# Reading a Binder Interface: Helix 2 against the F102 Site of KdsC

An exposed phenylalanine dominates this site. It sits on a helix of the target, its flat greasy ring open to solvent, and a short polar loop carrying an aspartate and a lysine runs beside it. A binder has to cover the ring and also satisfy the loop.

The target is 3-deoxy-D-manno-octulosonate 8-phosphate phosphatase, KdsC, from Pseudomonadota, an enzyme on the pathway to bacterial lipopolysaccharide. Nothing here comes from the bench: the structures are computed, and each effect is judged from the interface score of a structure prediction model.

Target sequence: MIRKTEKEKLKKKIKPISWMFFDVDGVLTDGSLYYGPNGETLKRFNALDGHGIKLLFSHGVKVGLISGRDHPSTRVRADELGIKNLMMGTENKVKAFNKWAFDHSIDPKLCGHMGDDLPDAALFKKVGFSASVPNAPENIKLAADYVSEKAGGKGAVREIVELILKVKKEYA

Starting binder, a 63-residue minibinder: NVREEIEREIERARRLLEEYPDDPEIRAQLYNLKYARDNLSGEEIARVLARARERLEEVLREL

Computed backbone of the complex, before any changes:
Amino acid sequence: MIRKTEKEKLKKKIKPISWMFFDVDGVLTDGSLYYGPNGETLKRFNALDGHGIKLLFSHGVKVGLISGRDHPSTRVRADELGIKNLMMGTENKVKAFNKWAFDHSIDPKLCGHMGDDLPDAALFKKVGFSASVPNAPENIKLAADYVSEKAGGKGAVREIVELILKVKKEYA
Amino acid sequence: NVREEIEREIERARRLLEEYPDDPEIRAQLYNLKYARDNLSGEEIARVLARARERLEEVLREL
Repeated sequence: MIRKTEKEKLKKKIKPISWMFFDVDGVLTDGSLYYGPNGETLKRFNALDGHGIKLLFSHGVKVGLISGRDHPSTRVRADELGIKNLMMGTENKVKAFNKWAFDHSIDPKLCGHMGDDLPDAALFKKVGFSASVPNAPENIKLAADYVSEKAGGKGAVREIVELILKVKKEYA
Repeated sequence: NVREEIEREIERARRLLEEYPDDPEIRAQLYNLKYARDNLSGEEIARVLARARERLEEVLREL
């Protein structure tokens, strides 16, 4: 349970964000990797998360993905949802993000990031709002500003979308 | 030299942000200047510096 003062600090972090970035594996998915003889074959996404991402766009919050993997199913899903800003196959999420922010003239403090592993925790220090999932390691969850109640691949992204939009509506 | 100029512009942008703390353009240019100082060289720093000066003057004219 978040104390009232900590809830107000969280709202102040969320209010100014204009971009939200998501990790893929363990956030948009449950972290399962489905392998065949030629490598990863497919990913399982959640429909509620997809609708949530469309809600962000409709409220003027832009969305991107940052992943250490570059699987075709992610690109197909991103295209379906209208997500055009993809940082796929990166070994260093912070470096990729810092360059992206420079290229787009966006202050990282106006961005959020949701992730579940060590590369994401490094990025939490750069962004203005950080979120994680209950299925993440404890040290990652402790580094995030907010941990969703729903697990990755099971509506966690939809929950974060609803939190963001609730906060922005309160300040509108 | 360009490195002295970019440090001065970073400080100018920082002072402007103190006056206008929620302006997204001032925030963006401060970030870009710091990124260029730390990651770029020579002509690239000069281009970022020129762009930042231009954008910050546009912000100030509209205030």

Residues numbered 97 and above belong to the target, and lower numbers to the binder. The phenylalanine is F102. Around it lie N98, K99 and A101 on the helix, then S105, I106, D107, P108, K109 and L110 in the loop.

Helix 2 of the binder does most of the work. Y31 lies against A101, F102 and P108, and its side chain hydrogen-bonds to the backbone of N98. Y35 covers N98, K99 and F102. R27 forms a salt bridge with D107 and also touches L110, A28 meets S105, and N32 touches F102 and hydrogen-bonds to S105. L40, in a loop, and V48, on helix 3, complete the cover over F102.

## Helix 3 and the two tyrosines

The first design carries P24L+V48N. It is far inferior by the score to the starting binder, which remains the working design. P24 sits at the edge, just within reach of L110, while V48 rests on F102. Neither new side chain is placed with confidence. A likely factor is N48, which sets a polar amide against an aromatic ring, though L24 is not tested separately.

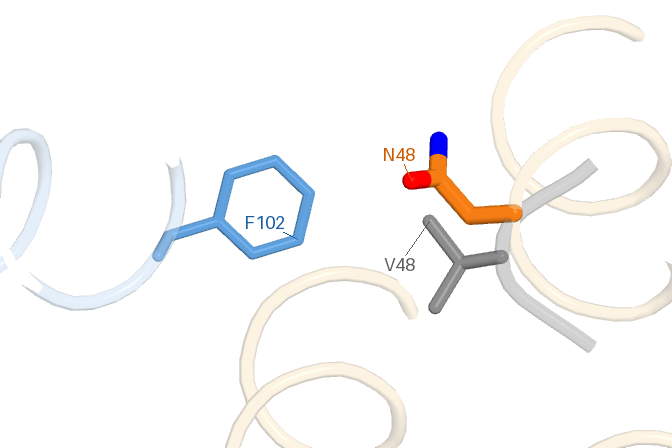
Close-up of V48N beside the target's F102, with the old side chain in gray, the new one in orange and the target in blue. Here and below, any dashes link polar atoms that lie close in one sampled model; a bond that most other predictions lack is treated as absent in the text.

The next design, Y31Q+Y35K, edits both helix 2 tyrosines. It is predicted to destabilize the complex severely, so the working design stays. The tyrosines cover F102 from neighboring positions, and the model finds no reliable placement for their replacements. The probable reason is the loss of two aromatic rings from a greasy surface.

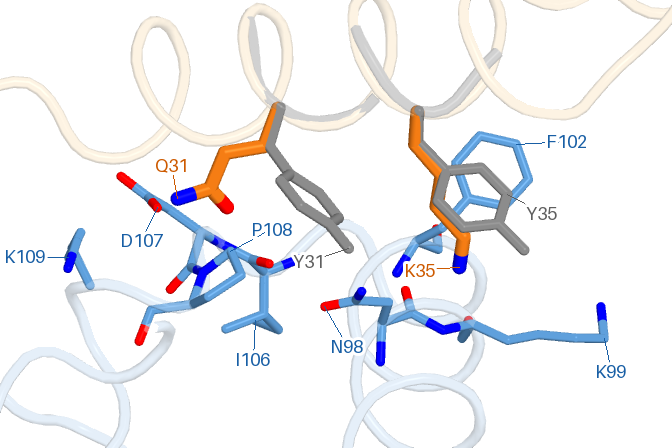
Close-up of Y31Q and Y35K, laid onto the earlier design's pose, near N98, K99, F102 and P108.

## Position 28 and the loop

A28G+V48I trims one side chain and extends another. The calculation neither favors nor disfavors it, and the working design is kept. G28 makes only slight contact with S105, I106 and D107, while I48 still covers F102. Y31 gains a hydrogen bond to N98, and N32 now leans on S105. Isoleucine is as greasy as valine, which may be why F102 tolerates the exchange.

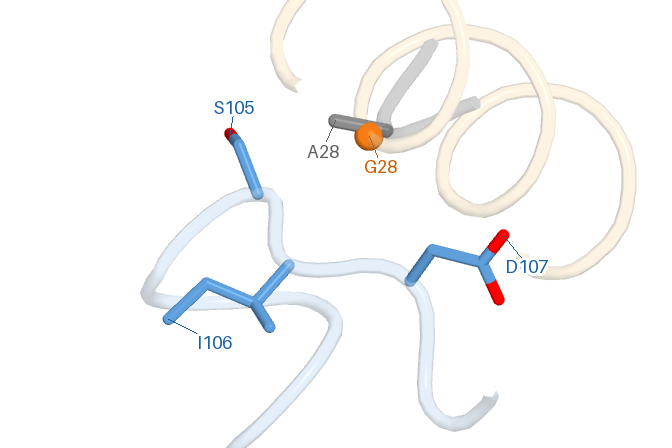
Close-up of A28G near S105, I106 and D107.

R27A+Y31H comes next. It is expected to be a weaker binder, and it is set aside. A27 still touches D107 but loses the salt bridge and the contact with L110. H31 keeps the hydrogen bond to the backbone of N98 and its neighbors A101, F102 and P108, and A28 gains I106. The lost charge pair is the plainest candidate for the drop, although the edits are not separated.

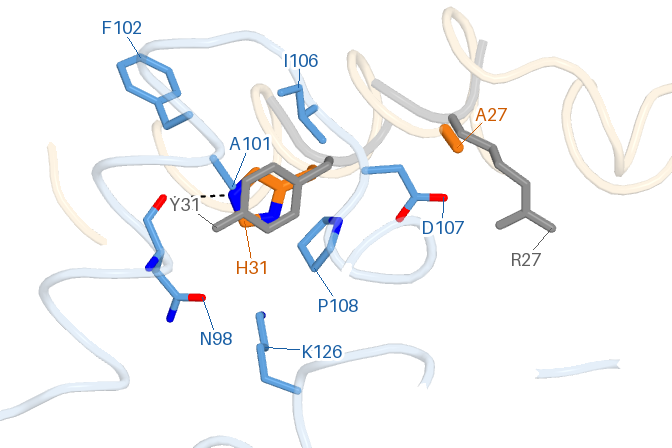
Close-up of R27A and Y31H near N98, A101, F102, D107 and P108.

A28L+Y31F+E62R follows. It is predicted to strengthen binding by a large margin, and it becomes the working design. L28 reaches I106 as well as S105. F31 gives up the hydrogen bond to N98 but packs against N98, A101, F102 and P108. R27 trades L110 for K109 and keeps its salt bridge, while N32 loses its bond to S105. R62, like E62 before it, has no steady contact with the target. More greasy surface at 28 and 31 probably helps, but the three edits share the credit.

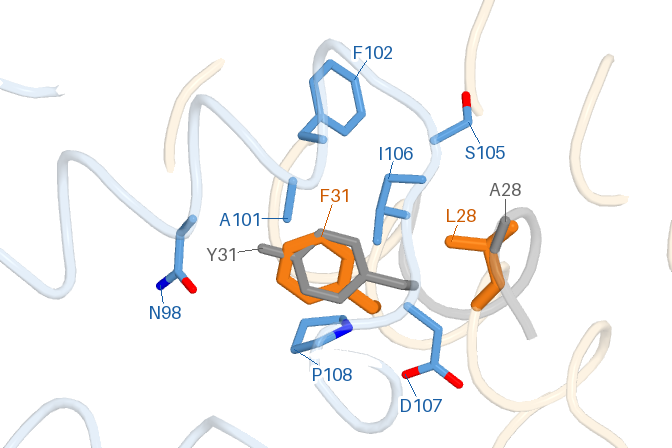
Close-up of A28L and Y31F near N98, A101, F102, S105, I106 and P108.

L28W+Y35A enlarges one side chain and cuts back another. It is strongly disfavored by the calculation, and the working design stands. L28 had covered S105 and I106, and Y35 had covered N98, K99 and F102; neither replacement settles into a trustworthy position. Tryptophan may be too bulky for the place beside the loop, and alanine is too small to replace a tyrosine ring. Either could be at fault.

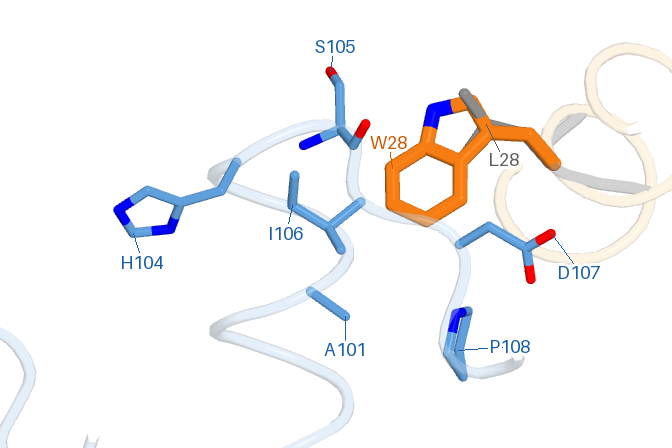
Close-up of L28W, laid onto the earlier design's pose, near S105, I106, D107 and P108.

L28R+L40M is inferior by the score, and it is not carried forward. R28 still touches S105 but loses I106, while M40 keeps its hold on F102. The likelier weakness is at 28, where a charged side chain replaces a greasy one that had met I106.

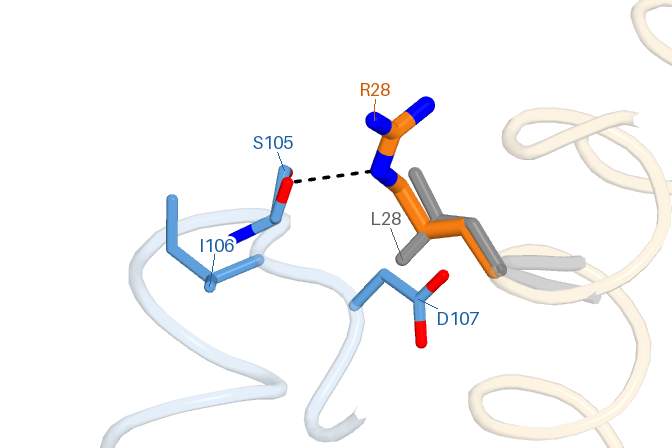
Close-up of L28R near S105, I106 and D107.

## The cover over F102

R27H+Y35F+L40F touches three contact positions at once. It is predicted to weaken binding greatly, and the working design is unchanged. F35 and F40 hold all the neighbors of the side chains they replace. H27 does not: it only grazes D107, losing both the salt bridge and K109. That loss is the visible difference, and so the best guess at a cause.

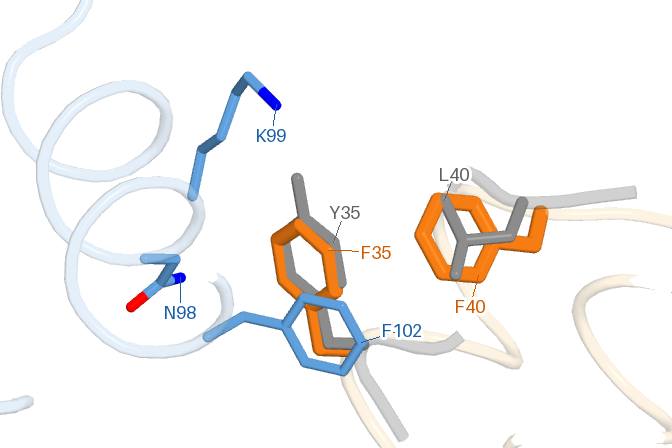
Close-up of Y35F and L40F near N98, K99 and F102.

L40I+V48R is expected to be a weaker binder, and it goes no further. Yet I40 and R48 both still lie against F102, and A36 joins them there. The contacts do not explain the drop. A charged arginine over a greasy ring is one possible cost.

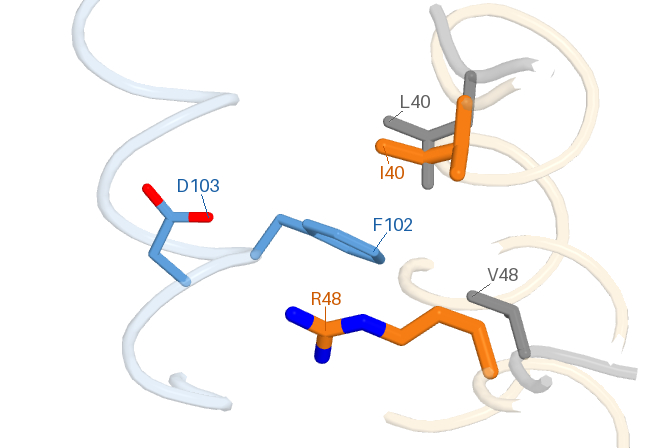
Close-up of L40I and V48R near F102 and D103.

F31G+Y35F+V48E is far inferior by the score, and the working design remains. F31 had spanned N98, A101, F102 and P108, and glycine has no side chain to do so. E48 puts a negative charge where a valine had met F102. None of the three new residues has a dependable placement, and the loss probably owes much to the missing greasy surface.

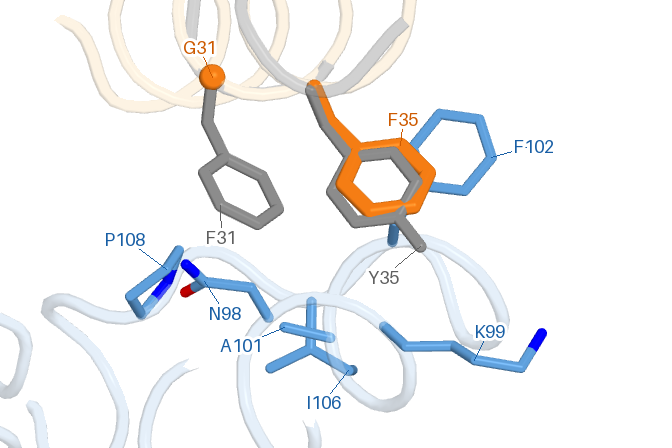
Close-up of F31G and Y35F, laid onto the earlier design's pose, near N98, K99, A101, F102 and P108.

R27N+N32E+Y35Q is predicted to destabilize the complex markedly, so it is dropped. R27 had paired with D107, N32 had touched F102, and Y35 had lain across N98, K99 and F102. The predicted interface is no longer reliable at any of them. The set removes a positive charge facing D107, adds a negative one nearby and deletes an aromatic ring; any of these could contribute.

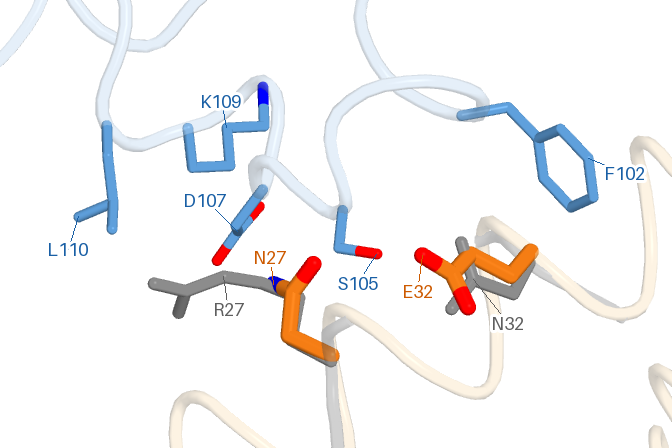
Close-up of R27N and N32E, laid onto the earlier design's pose, near F102, S105, D107 and K109.

F31Y+Y35V+V48L is heavily disfavored by the calculation, and the working design holds. All three replacements lose their confident placement. Tyrosine at 31 is what the starting binder carried, so it is unlikely to be ruinous alone. The loss of the ring at 35 is a more plausible source, though L48 is not excluded.

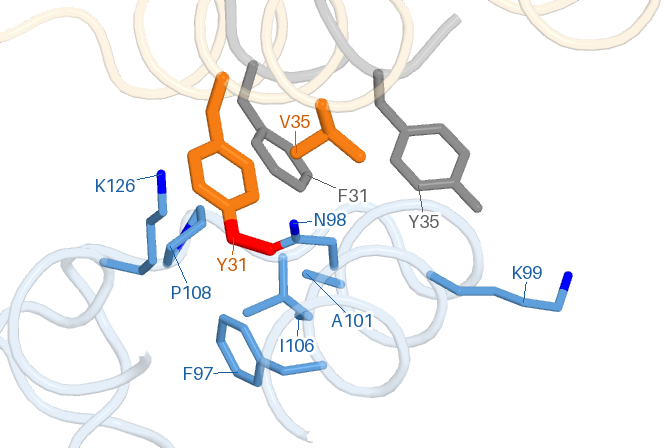
Close-up of F31Y and Y35V near N98, K99, A101, I106 and P108.

## Polar partners at 24 and 32

P24S+N32K places two polar side chains at the border of the site. It is superior by the score, a plain gain, and becomes the working design. P24 had only skimmed D107, whereas S24 hydrogen-bonds to it. K32 keeps the contact with F102 and adds a hydrogen bond to S105. The new polar bonds may account for the gain, with the share of each edit unknown.

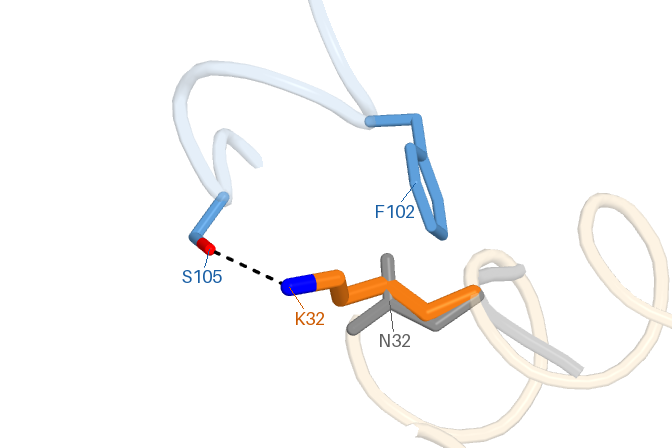
Close-up of N32K near F102 and S105.

R27M+L28V+Y35H is predicted to weaken binding drastically, and the working design stays. Here R27 holds D107 and K109, L28 covers S105, I106 and D107, and Y35 keeps its usual place. All three replacements lack a credible pose. Methionine cannot form the salt bridge, which is probably part of the loss.

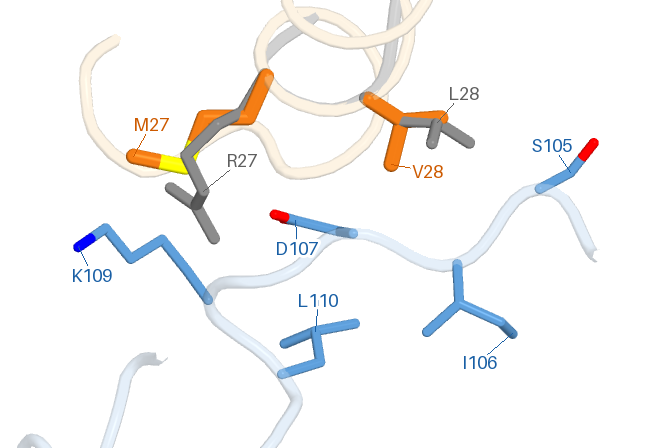
Close-up of R27M and L28V, laid onto the earlier design's pose, near S105, I106, D107 and K109.

R27T+F31W+K32Y is expected to be a much weaker binder, and it is discarded. The model cannot place any of the three new residues securely. Threonine is uncharged, so the pairing with D107 goes; W31 and Y32 also add bulk around F102. The trial does not say which matters most.

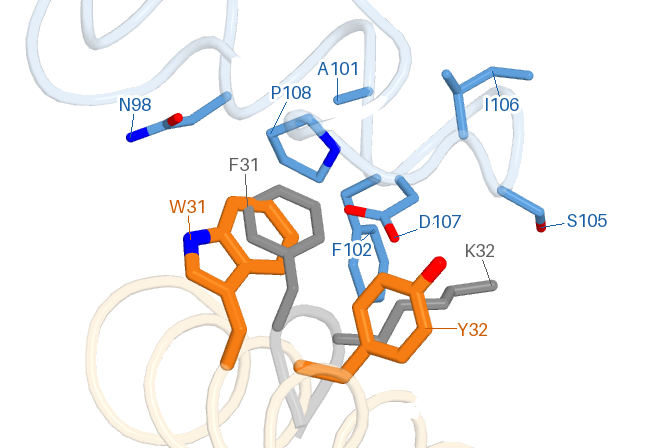
Close-up of F31W and K32Y near N98, A101, F102, S105 and P108.

K32L+Y35I leaves the pose readable but is inferior by the score, so it is not adopted. L32 still touches F102 but loses the hydrogen bond to S105. I35 keeps N98 and F102 but loses K99. Greasy side chains alone seem not to replace a polar partner and an aromatic ring.

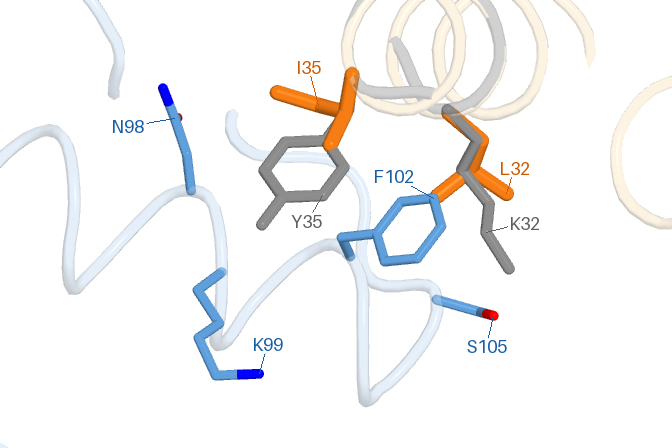
Close-up of K32L and Y35I near N98, K99, F102 and S105.

S24D+L28D+Y35N is very strongly disfavored by the calculation, and the working design is kept. S24 had hydrogen-bonded to D107, and L28 had packed beside it. Two new acids there probably repel D107, while N35 gives up the ring over F102. No confident interface survives at these positions.

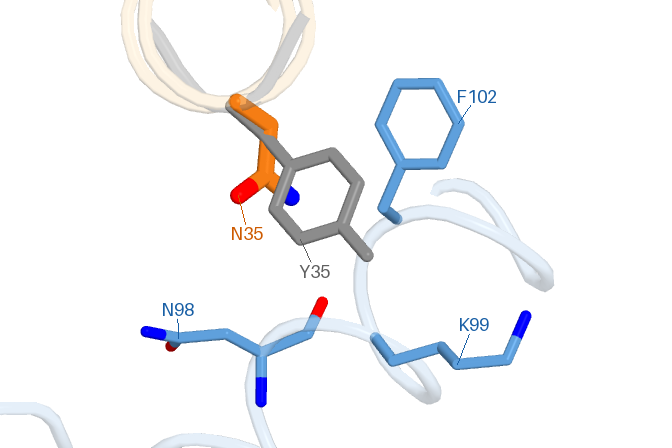
Close-up of Y35N, laid onto the earlier design's pose, near N98, K99 and F102.

## Away from the contact surface

E11A+R12Y+V59I edits helix 1 and a part of helix 3 that has no steady contact with the target. By the score it is level with the working design, which therefore stays. The new residues touch nothing on the target either, which fits the flat result. S24 loses its hydrogen bond to D107, with no clear change in the outcome.

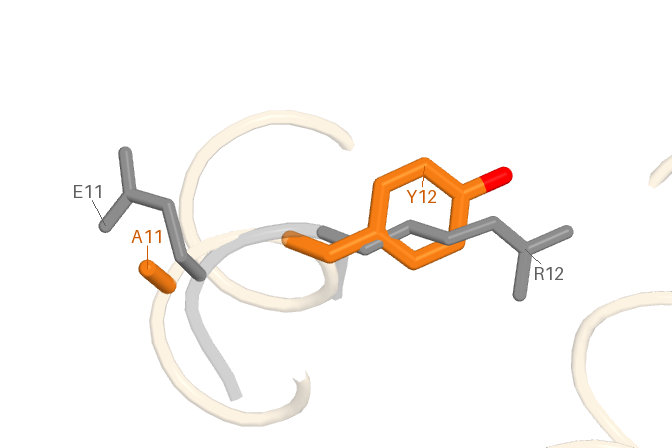
Close-up of E11A and R12Y, with no target residue near enough to be drawn.

The best design overall is therefore the starting binder with P24S+A28L+Y31F+N32K+E62R, predicted to be a far stronger binder than the start.

Final binder: NVREEIEREIERARRLLEEYPDDSEIRLQLFKLKYARDNLSGEEIARVLARARERLEEVLRRL

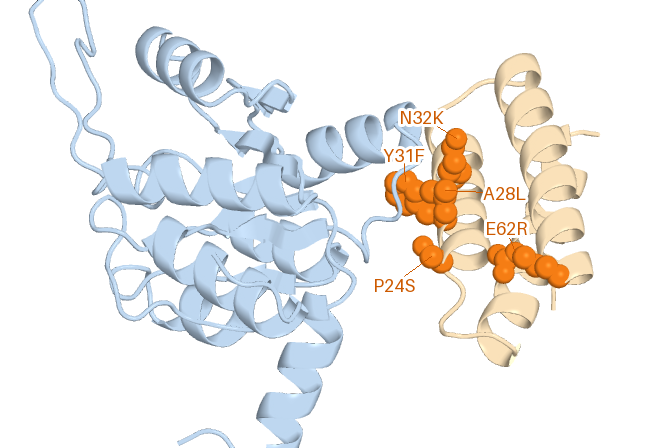
The whole final complex, with the target in pale blue, the binder in pale orange and the side chains that differ from the start as orange spheres.

## What this site wants from a binder

The predictions favor a broad greasy and aromatic cover over F102. At 31, phenylalanine belongs to the best design and tyrosine serves in the start; glycine, glutamine, histidine and tryptophan all appear in losing sets. At 35, every set that replaces tyrosine loses, even with phenylalanine, so keeping it is the safe reading, though no edit there is tested alone. At 48, valine or isoleucine suits the ring, while sets with polar or charged residues lose. L40 is best left alone, on thinner evidence, since its replacements keep their contact with F102.

The loop asks for charge and polarity in the right places. At 27, arginine pairs with D107, and every set without it scores worse. At 28, leucine fits beside S105 and I106; sets with arginine, aspartate, valine or tryptophan fall behind. At the border, S24 and K32 offer hydrogen bonds to D107 and S105, and they arrive together in a gain that cannot be divided between them.

What to avoid, then, is extra acid near D107, lost rings over F102, and effort spent far from the contact surface, where the one set tried changes little.